Interviewer: The target is a sterol carrier protein from Thermoplasmatales: MAKFPSDEWAKEYTEKLNSNPAYAEAGKTWDDSLTFVVQPDETYNDSWYLYLNLKAGKCIDSKVGKAESDVPKATFKYMGKYSNWVKLIKGEIDPIQGLMTGKFKLDGSMMKIMRYTNAAKEMVNTAKMVDSQF

The starting binder is: NLSGETKRKIRNLEKKIEKLIKEGDELYNKIKNGDYESKEKKEEDKKLLYKMAETKQKMYKRLDELKQ

Backbone model:
């Protein structure tokens, strides 16, 4: 069990992503970096960044930070408040619908990321595989 | 191995894809930030964005076929 968000959670997530054959297939043409950004709300009084360098169905590099300057610049940032991240990990929010409703914000091209809806789905499915403590 | 006609088709299709990406990203920004006349109009634009994404996917498939 790993507290979300944390260094331990990030380690388990990236290990599970790299061992998820559904992500390996769905993300095999994804060749861009992506940062998850957990923003503060009434229940989470911090910021958390997980940089993922994604290539050929694998995360080939990752880094955790508390500020944007702590991680490499990514092609995409997927940003939302802690409470919405909890809902996303529990399967209550679809990752693309989250962008359409404004529960999540994207820095990067929406049209490019919509090519990879199956990869985005498998990234969320991988997050569900982590035994998360909220 | 690719003819001049085929190379022209590839270039033209790449330009159409670039234009569609730009237009789709502008539509997304409108959906995210725009003042909408009604919920129904906003839902129409969301459906259009999904359709544009589908059209782009078909264009990439066609592009791959031309490059073979």
């Amino acid at each position: 069990m790993a507290k979300f968000p944390s260094d331990e959670w990030a380690k388990e997530y990236t290990e599970k992503l790299n061992s998820n054959p559904a992500y390996a297939e769905a993300g095999k043409t994804w060749d861009d970096s992506l940062t998850f950004v957990v923003q503060p709300d009434e229940t989470y009084n911090d910021s958390w960044y997980l940089y993922l360098n994604l290539k050929a169905g694998k995360c080939i590099d990752s880094k955790v930070g508390k500020a944007e300057s702590d991680v490499p610049k990514a092609t995409f940032k997927y940003m939302g408040k802690y409470s919405n991240w909890v809902k996303l990990i529990k399967g209550e929010i679809d990752p693309i619908q989250g962008l359409m409703t404004g529960k999540f914000k994207l820095d990067g091209s929406m049209m490019k990321i919509m090519r990879y809806t199956n990869a985005a789905k498998e990234m969320v499915n991988t997050a569900k595989m982590v035994d998360s403590q909220f | 191995n690719l003819s001049g006609e085929t190379k022209r088709k590839i270039r033209n299709l790449e330009k159409k894809i670039e234009k569609l990406i730009k237009e789709g990203d502008e539509l997304y920004n409108k959906i995210k930030n725009g003042d909408y006349e009604s919920k129904e109009k906003k839902e129409e634009d969301k459906k259009l964005l999904y359709k544009m994404a589908e059209t782009k996917q078909k264009m990439y498939k066609r592009l791959d076929e031309l490059k073979q």

All structures and binding effects here are computed estimates, not measurements.

Claim: the binder variant with Y28->F and K32->M and the starting design bind about equally. True or false?

Designer: False; the variant is predicted to bind far better. On the binder's first helix, F28 loses tyrosine's hydrogen bond to the target's L99 backbone but still packs against L99, M100 and M110. M32 rests on target M100, whereas lysine only grazed K105 and L106. Both probably suit this nonpolar patch, though their contributions can't be separated. This becomes the running best.

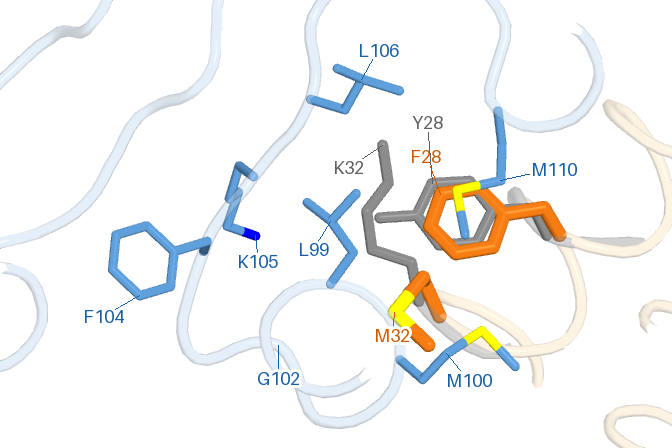
Y28->F and K32->M near target L99, M100 and M110, with old side chains gray, new ones orange and target residues blue. Dashes in these pictures mark polar contacts in a single prediction; the description keeps to bonds found in a majority of the models.

Interviewer: Do Y50->F and Q57->R compromise recognition of the target?

Designer: No, predicted recognition is about the same, so neither is kept. On the second helix, F50 gives up a hydrogen bond to target Q97, keeps M100 and M114, and adds I96, suggesting the ring matters more than the hydroxyl. Binder Q57 brushed target R115; arginine finds no lasting contact.

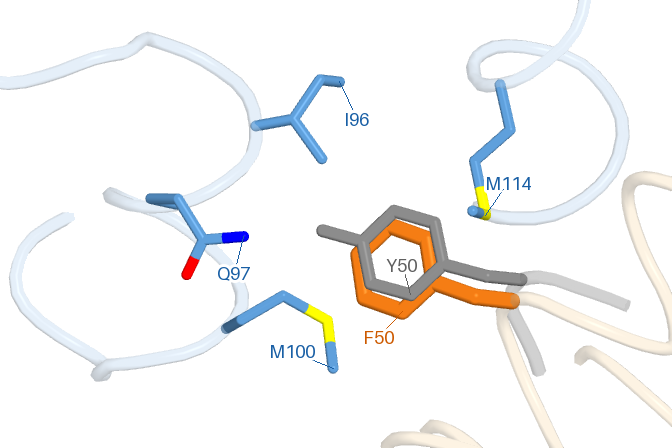
Y50->F beside target I96, Q97, M100 and M114.

Interviewer: Do F28->W and Y60->W bring about stronger binding than the running best?

Designer: No, predicted binding weakens sharply. Binder F28 lay against target L99, M100 and M110, and binder Y60 against target R115. Tryptophan may be too bulky, but the variant can't be placed reliably, so its contacts are unknown.

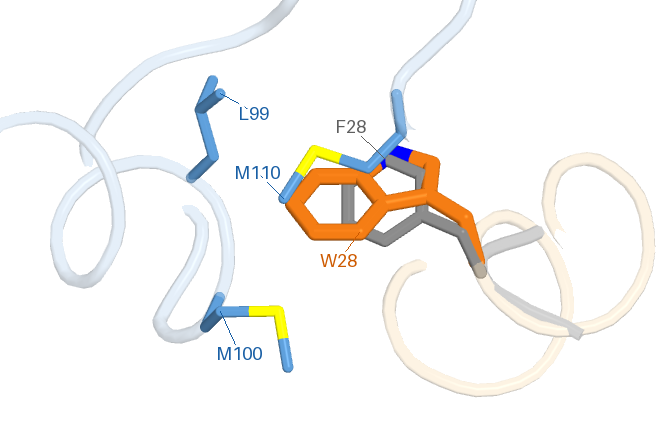
F28->W laid onto the earlier pose, near target L99, M100 and M110.

Interviewer: What is your best estimate: do D25->E and Y50->H strengthen, weaken or preserve binding?

Designer: They weaken it greatly, by this estimate, leaving no dependable pose. Binder D25 hydrogen-bonded to target S109 and the backbone of M110 and M111, an arrangement the longer glutamate may not fit. Histidine could also cover target M100 and M114 less well than tyrosine.

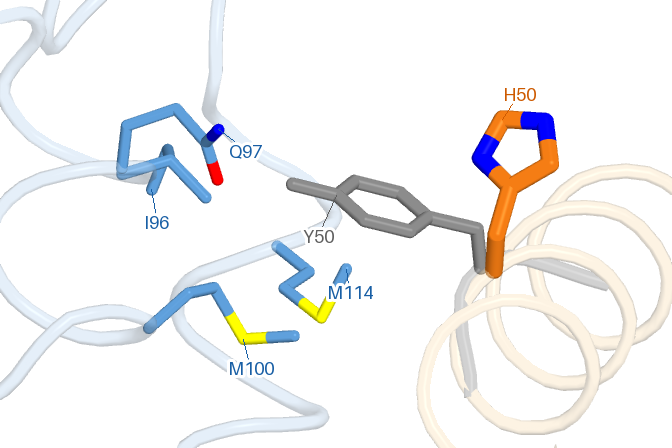
Y50->H overlaid on the earlier pose, with target I96, Q97, M100 and M114.

Interviewer: Would the binder bind better or worse after K16->Q and K56->L?

Designer: Better, as modelled, and both join the running best. Position 16 has no stable target contact either way. On the second helix, L56 loses lysine's hydrogen bond to the target's M111 backbone but still packs against that residue, while binder Q57 gains a hydrogen bond to the target's M114 backbone. Leucine plausibly makes a better neighbor for methionine.

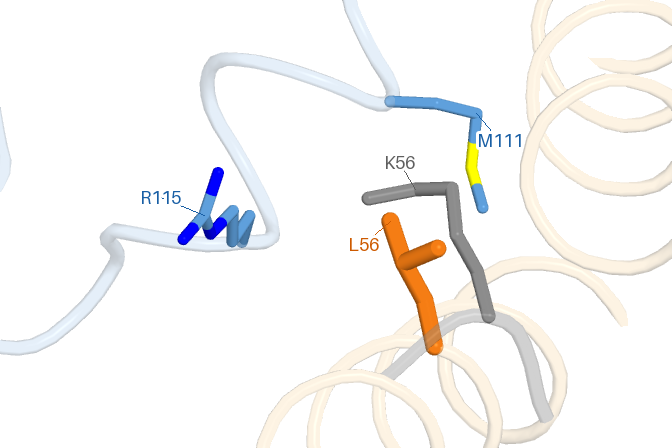
K56->L beside target M111 and R115.

Interviewer: Is the variant with M52->V and Y60->L predicted to bind more strongly?

Designer: No, it is predicted to bind much more weakly. V52 packs against target M111, which methionine only skimmed, and L60 still meets target R115. Binder I21, however, loses target K112. These modest shifts don't readily explain so large a drop.

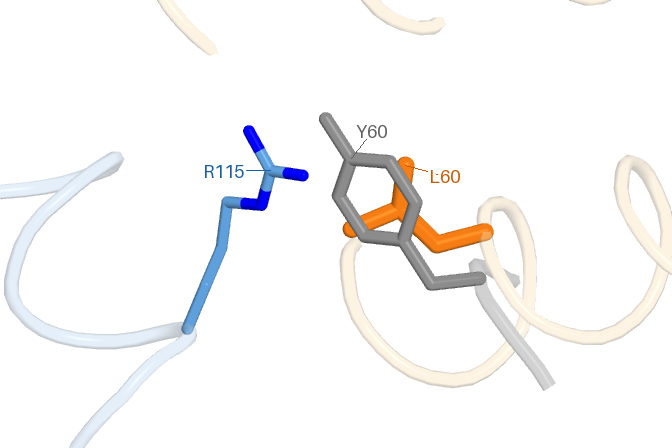
Y60->L beside target R115.

Interviewer: Claim: the variant with F28->L and K46->Y and the running best bind about equally. True or false?

Designer: False; computed binding is far worse, with no trustworthy pose. Binder F28 covered target M100 and M110, while binder K46, on the second helix, touched M100 and hydrogen-bonded to its backbone. Losing either the ring or that bond could be responsible.

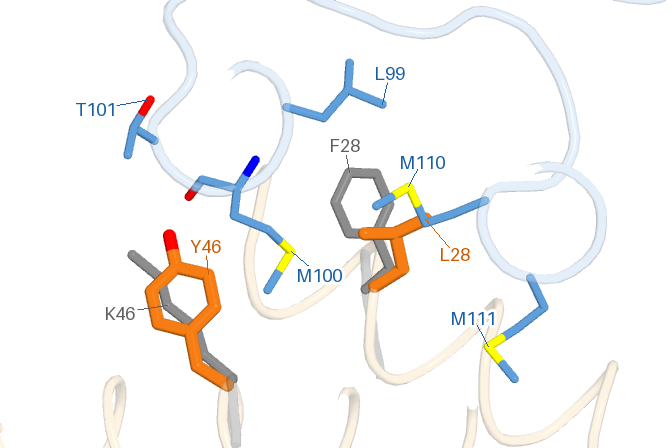
F28->L and K46->Y laid onto the earlier pose, near target L99, M100 and M110.

Interviewer: Do L20->W and Y50->N compromise recognition?

Designer: Yes, predicted recognition suffers. Position 20 only grazes target M111 with either side chain. Binder Y50 contacted target I96, M100 and M114 and hydrogen-bonded to Q97, whereas the small, polar asparagine scarcely reaches M114. That lost packing is the likelier cause.

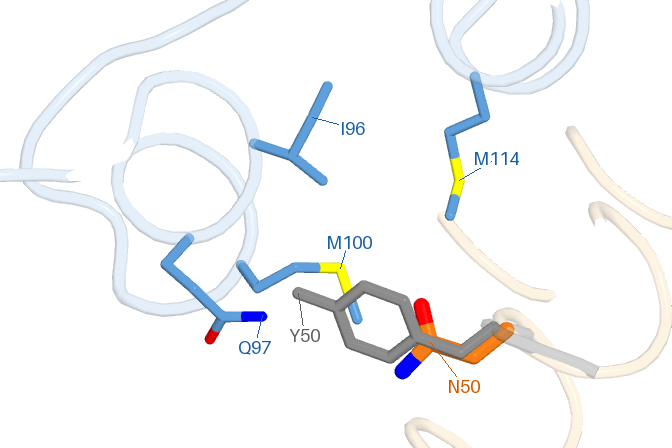
Y50->N with target I96, Q97, M100 and M114.

Interviewer: Do E18->D and N29->K bring about stronger binding?

Designer: No; modelled binding roughly matches the running best, which stays unchanged. Neither first-helix position engages the target steadily, before or after.

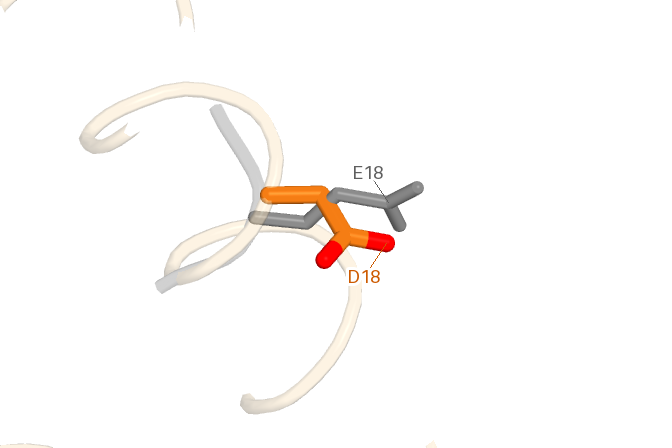
E18->D, with no target residue close enough to draw.

Interviewer: By your estimate, do I21->W and Y60->V strengthen, weaken or preserve binding?

Designer: They are expected to weaken it greatly. On the first helix, W21 keeps isoleucine's contacts with target M111 and K112 and adds a hydrogen bond to S109. V60 still touches target R115. The contacts don't explain the loss, though this is another poor result with a shorter, branched residue at 60.

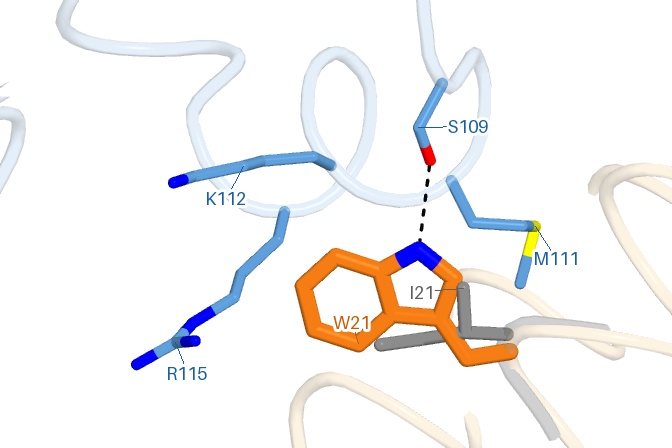
I21->W near target S109, M111, K112 and R115.

Interviewer: Would binding be better or worse after F28->Y and Y60->K?

Designer: Neither; it is predicted to be similar, so the running best stands. Y28 regains packing and a backbone hydrogen bond with target L99. K60 lies against target R115 despite their like charges. Binder L56 also reaches R115, while binder Q57 loses its bond to target M114. Gains and losses may cancel, and either tyrosine or phenylalanine seems acceptable at 28.

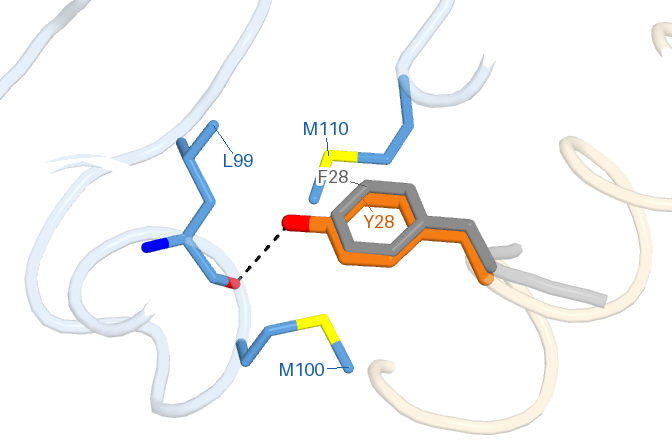
F28->Y beside target L99, M100 and M110.

Interviewer: Is the variant with G24->N and I31->V predicted to bind more strongly?

Designer: No, the prediction is far weaker binding, with an uncertain pose. Binder G24 and I31, on the first helix, only brushed target M111 and M100, respectively. Those light contacts explain little, although a side chain at 24 might crowd M111.

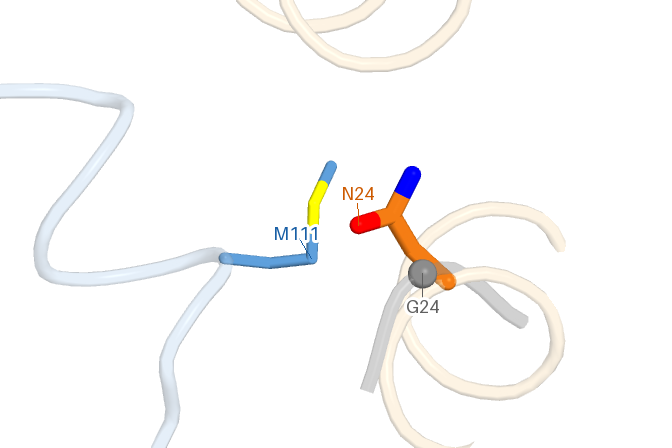
G24->N overlaid on the earlier pose, beside target M111.

Interviewer: Claim: the variant with D25->S and F28->Y and the running best bind about equally. True or false?

Designer: False; it is predicted to bind far worse and can't be positioned with confidence. Since tyrosine at 28 is tolerated in other designs, suspicion falls on D25->S. Serine is shorter and uncharged, and probably can't reproduce aspartate's hydrogen bonds to target S109, M110 and M111.

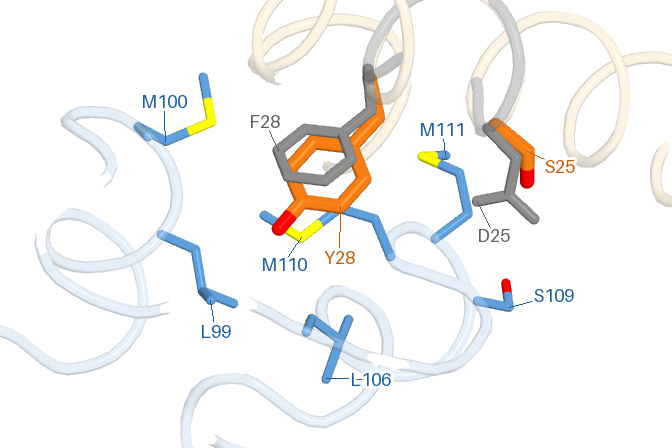
D25->S and F28->Y laid onto the earlier pose, near target L99, M100, S109, M110 and M111.

Interviewer: Do K46->V and A53->V compromise recognition?

Designer: Yes, modelled recognition is worse. V46 still touches target M100 but loses the hydrogen bond to its backbone. V53 adds target M111 to alanine's contact with M114, yet binder Y50 loses target I96. The missing bond or extra bulk in the second helix could be to blame.

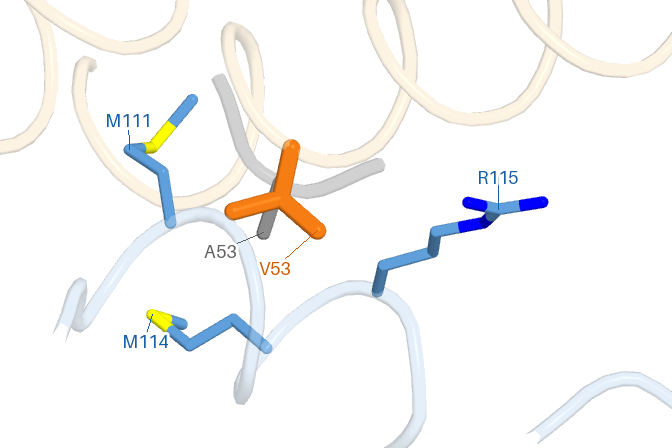
A53->V near target M111, M114 and R115.

Interviewer: Do L20->F and F28->V bring about stronger binding?

Designer: No, computed binding falls steeply, and no reliable pose emerges. Binder L20 hardly met target M111, whereas binder F28 sat against target M100 and M110. Valine is probably too small to replace that ring, though the substitution at 20 may contribute.

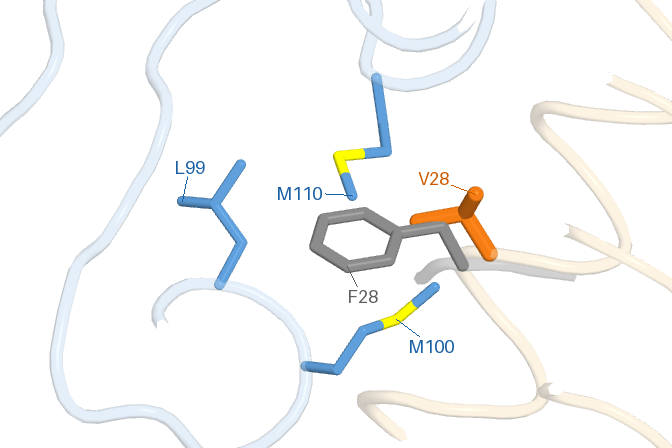
F28->V with target L99, M100 and M110.

Interviewer: What is your estimate for G24->V and D25->S: is binding strengthened, weakened or preserved?

Designer: Greatly weakened, by this prediction, with the pose unresolved. Serine again replaces the aspartate that bonded to target S109, M110 and M111, and valine adds bulk where glycine just reached M111. Either could disrupt the fit.

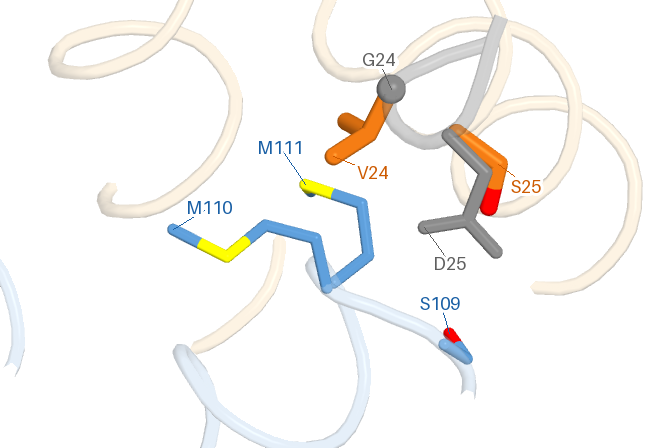
G24->V and D25->S overlaid on the earlier pose, near target S109, M110 and M111.

Interviewer: Which design is best overall?

Designer: The one carrying Y28->F, K32->M, K16->Q and K56->L. It is predicted to bind far better than the start, with a confidently modelled interface: NLSGETKRKIRNLEKQIEKLIKEGDELFNKIMNGDYESKEKKEEDKKLLYKMAETLQKMYKRLDELKQ

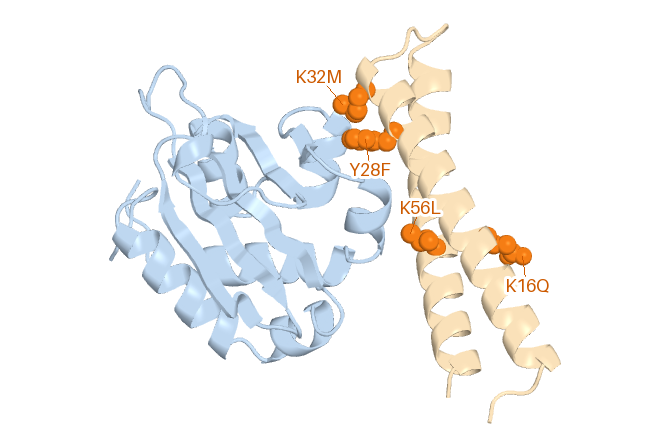
The final complex, with the target pale blue, the binder pale orange and side chains that differ from the start as orange spheres.

Interviewer: What does this target want from a binder?

Designer: The predictions favor nonpolar cover for the target's M100, M110, M111 and M114. On the binder, that means phenylalanine or tyrosine at 28 and 50, methionine at 32 and leucine at 56, supported by I21 and L49. They also favor keeping the binder's hydrogen bonds, above all from D25 to target S109 and the adjoining backbone, and probably from K46 to the target's M100 backbone. Binder position 60, against target R115, accepts tyrosine or lysine.

Because the substitutions come in pairs, advice on any one position is an inference. Still, the predictions argue against replacing binder D25, enlarging G24 or A53, putting tryptophan at 21, using leucine, valine or tryptophan at 28 or 60, or placing a smaller polar residue at 50.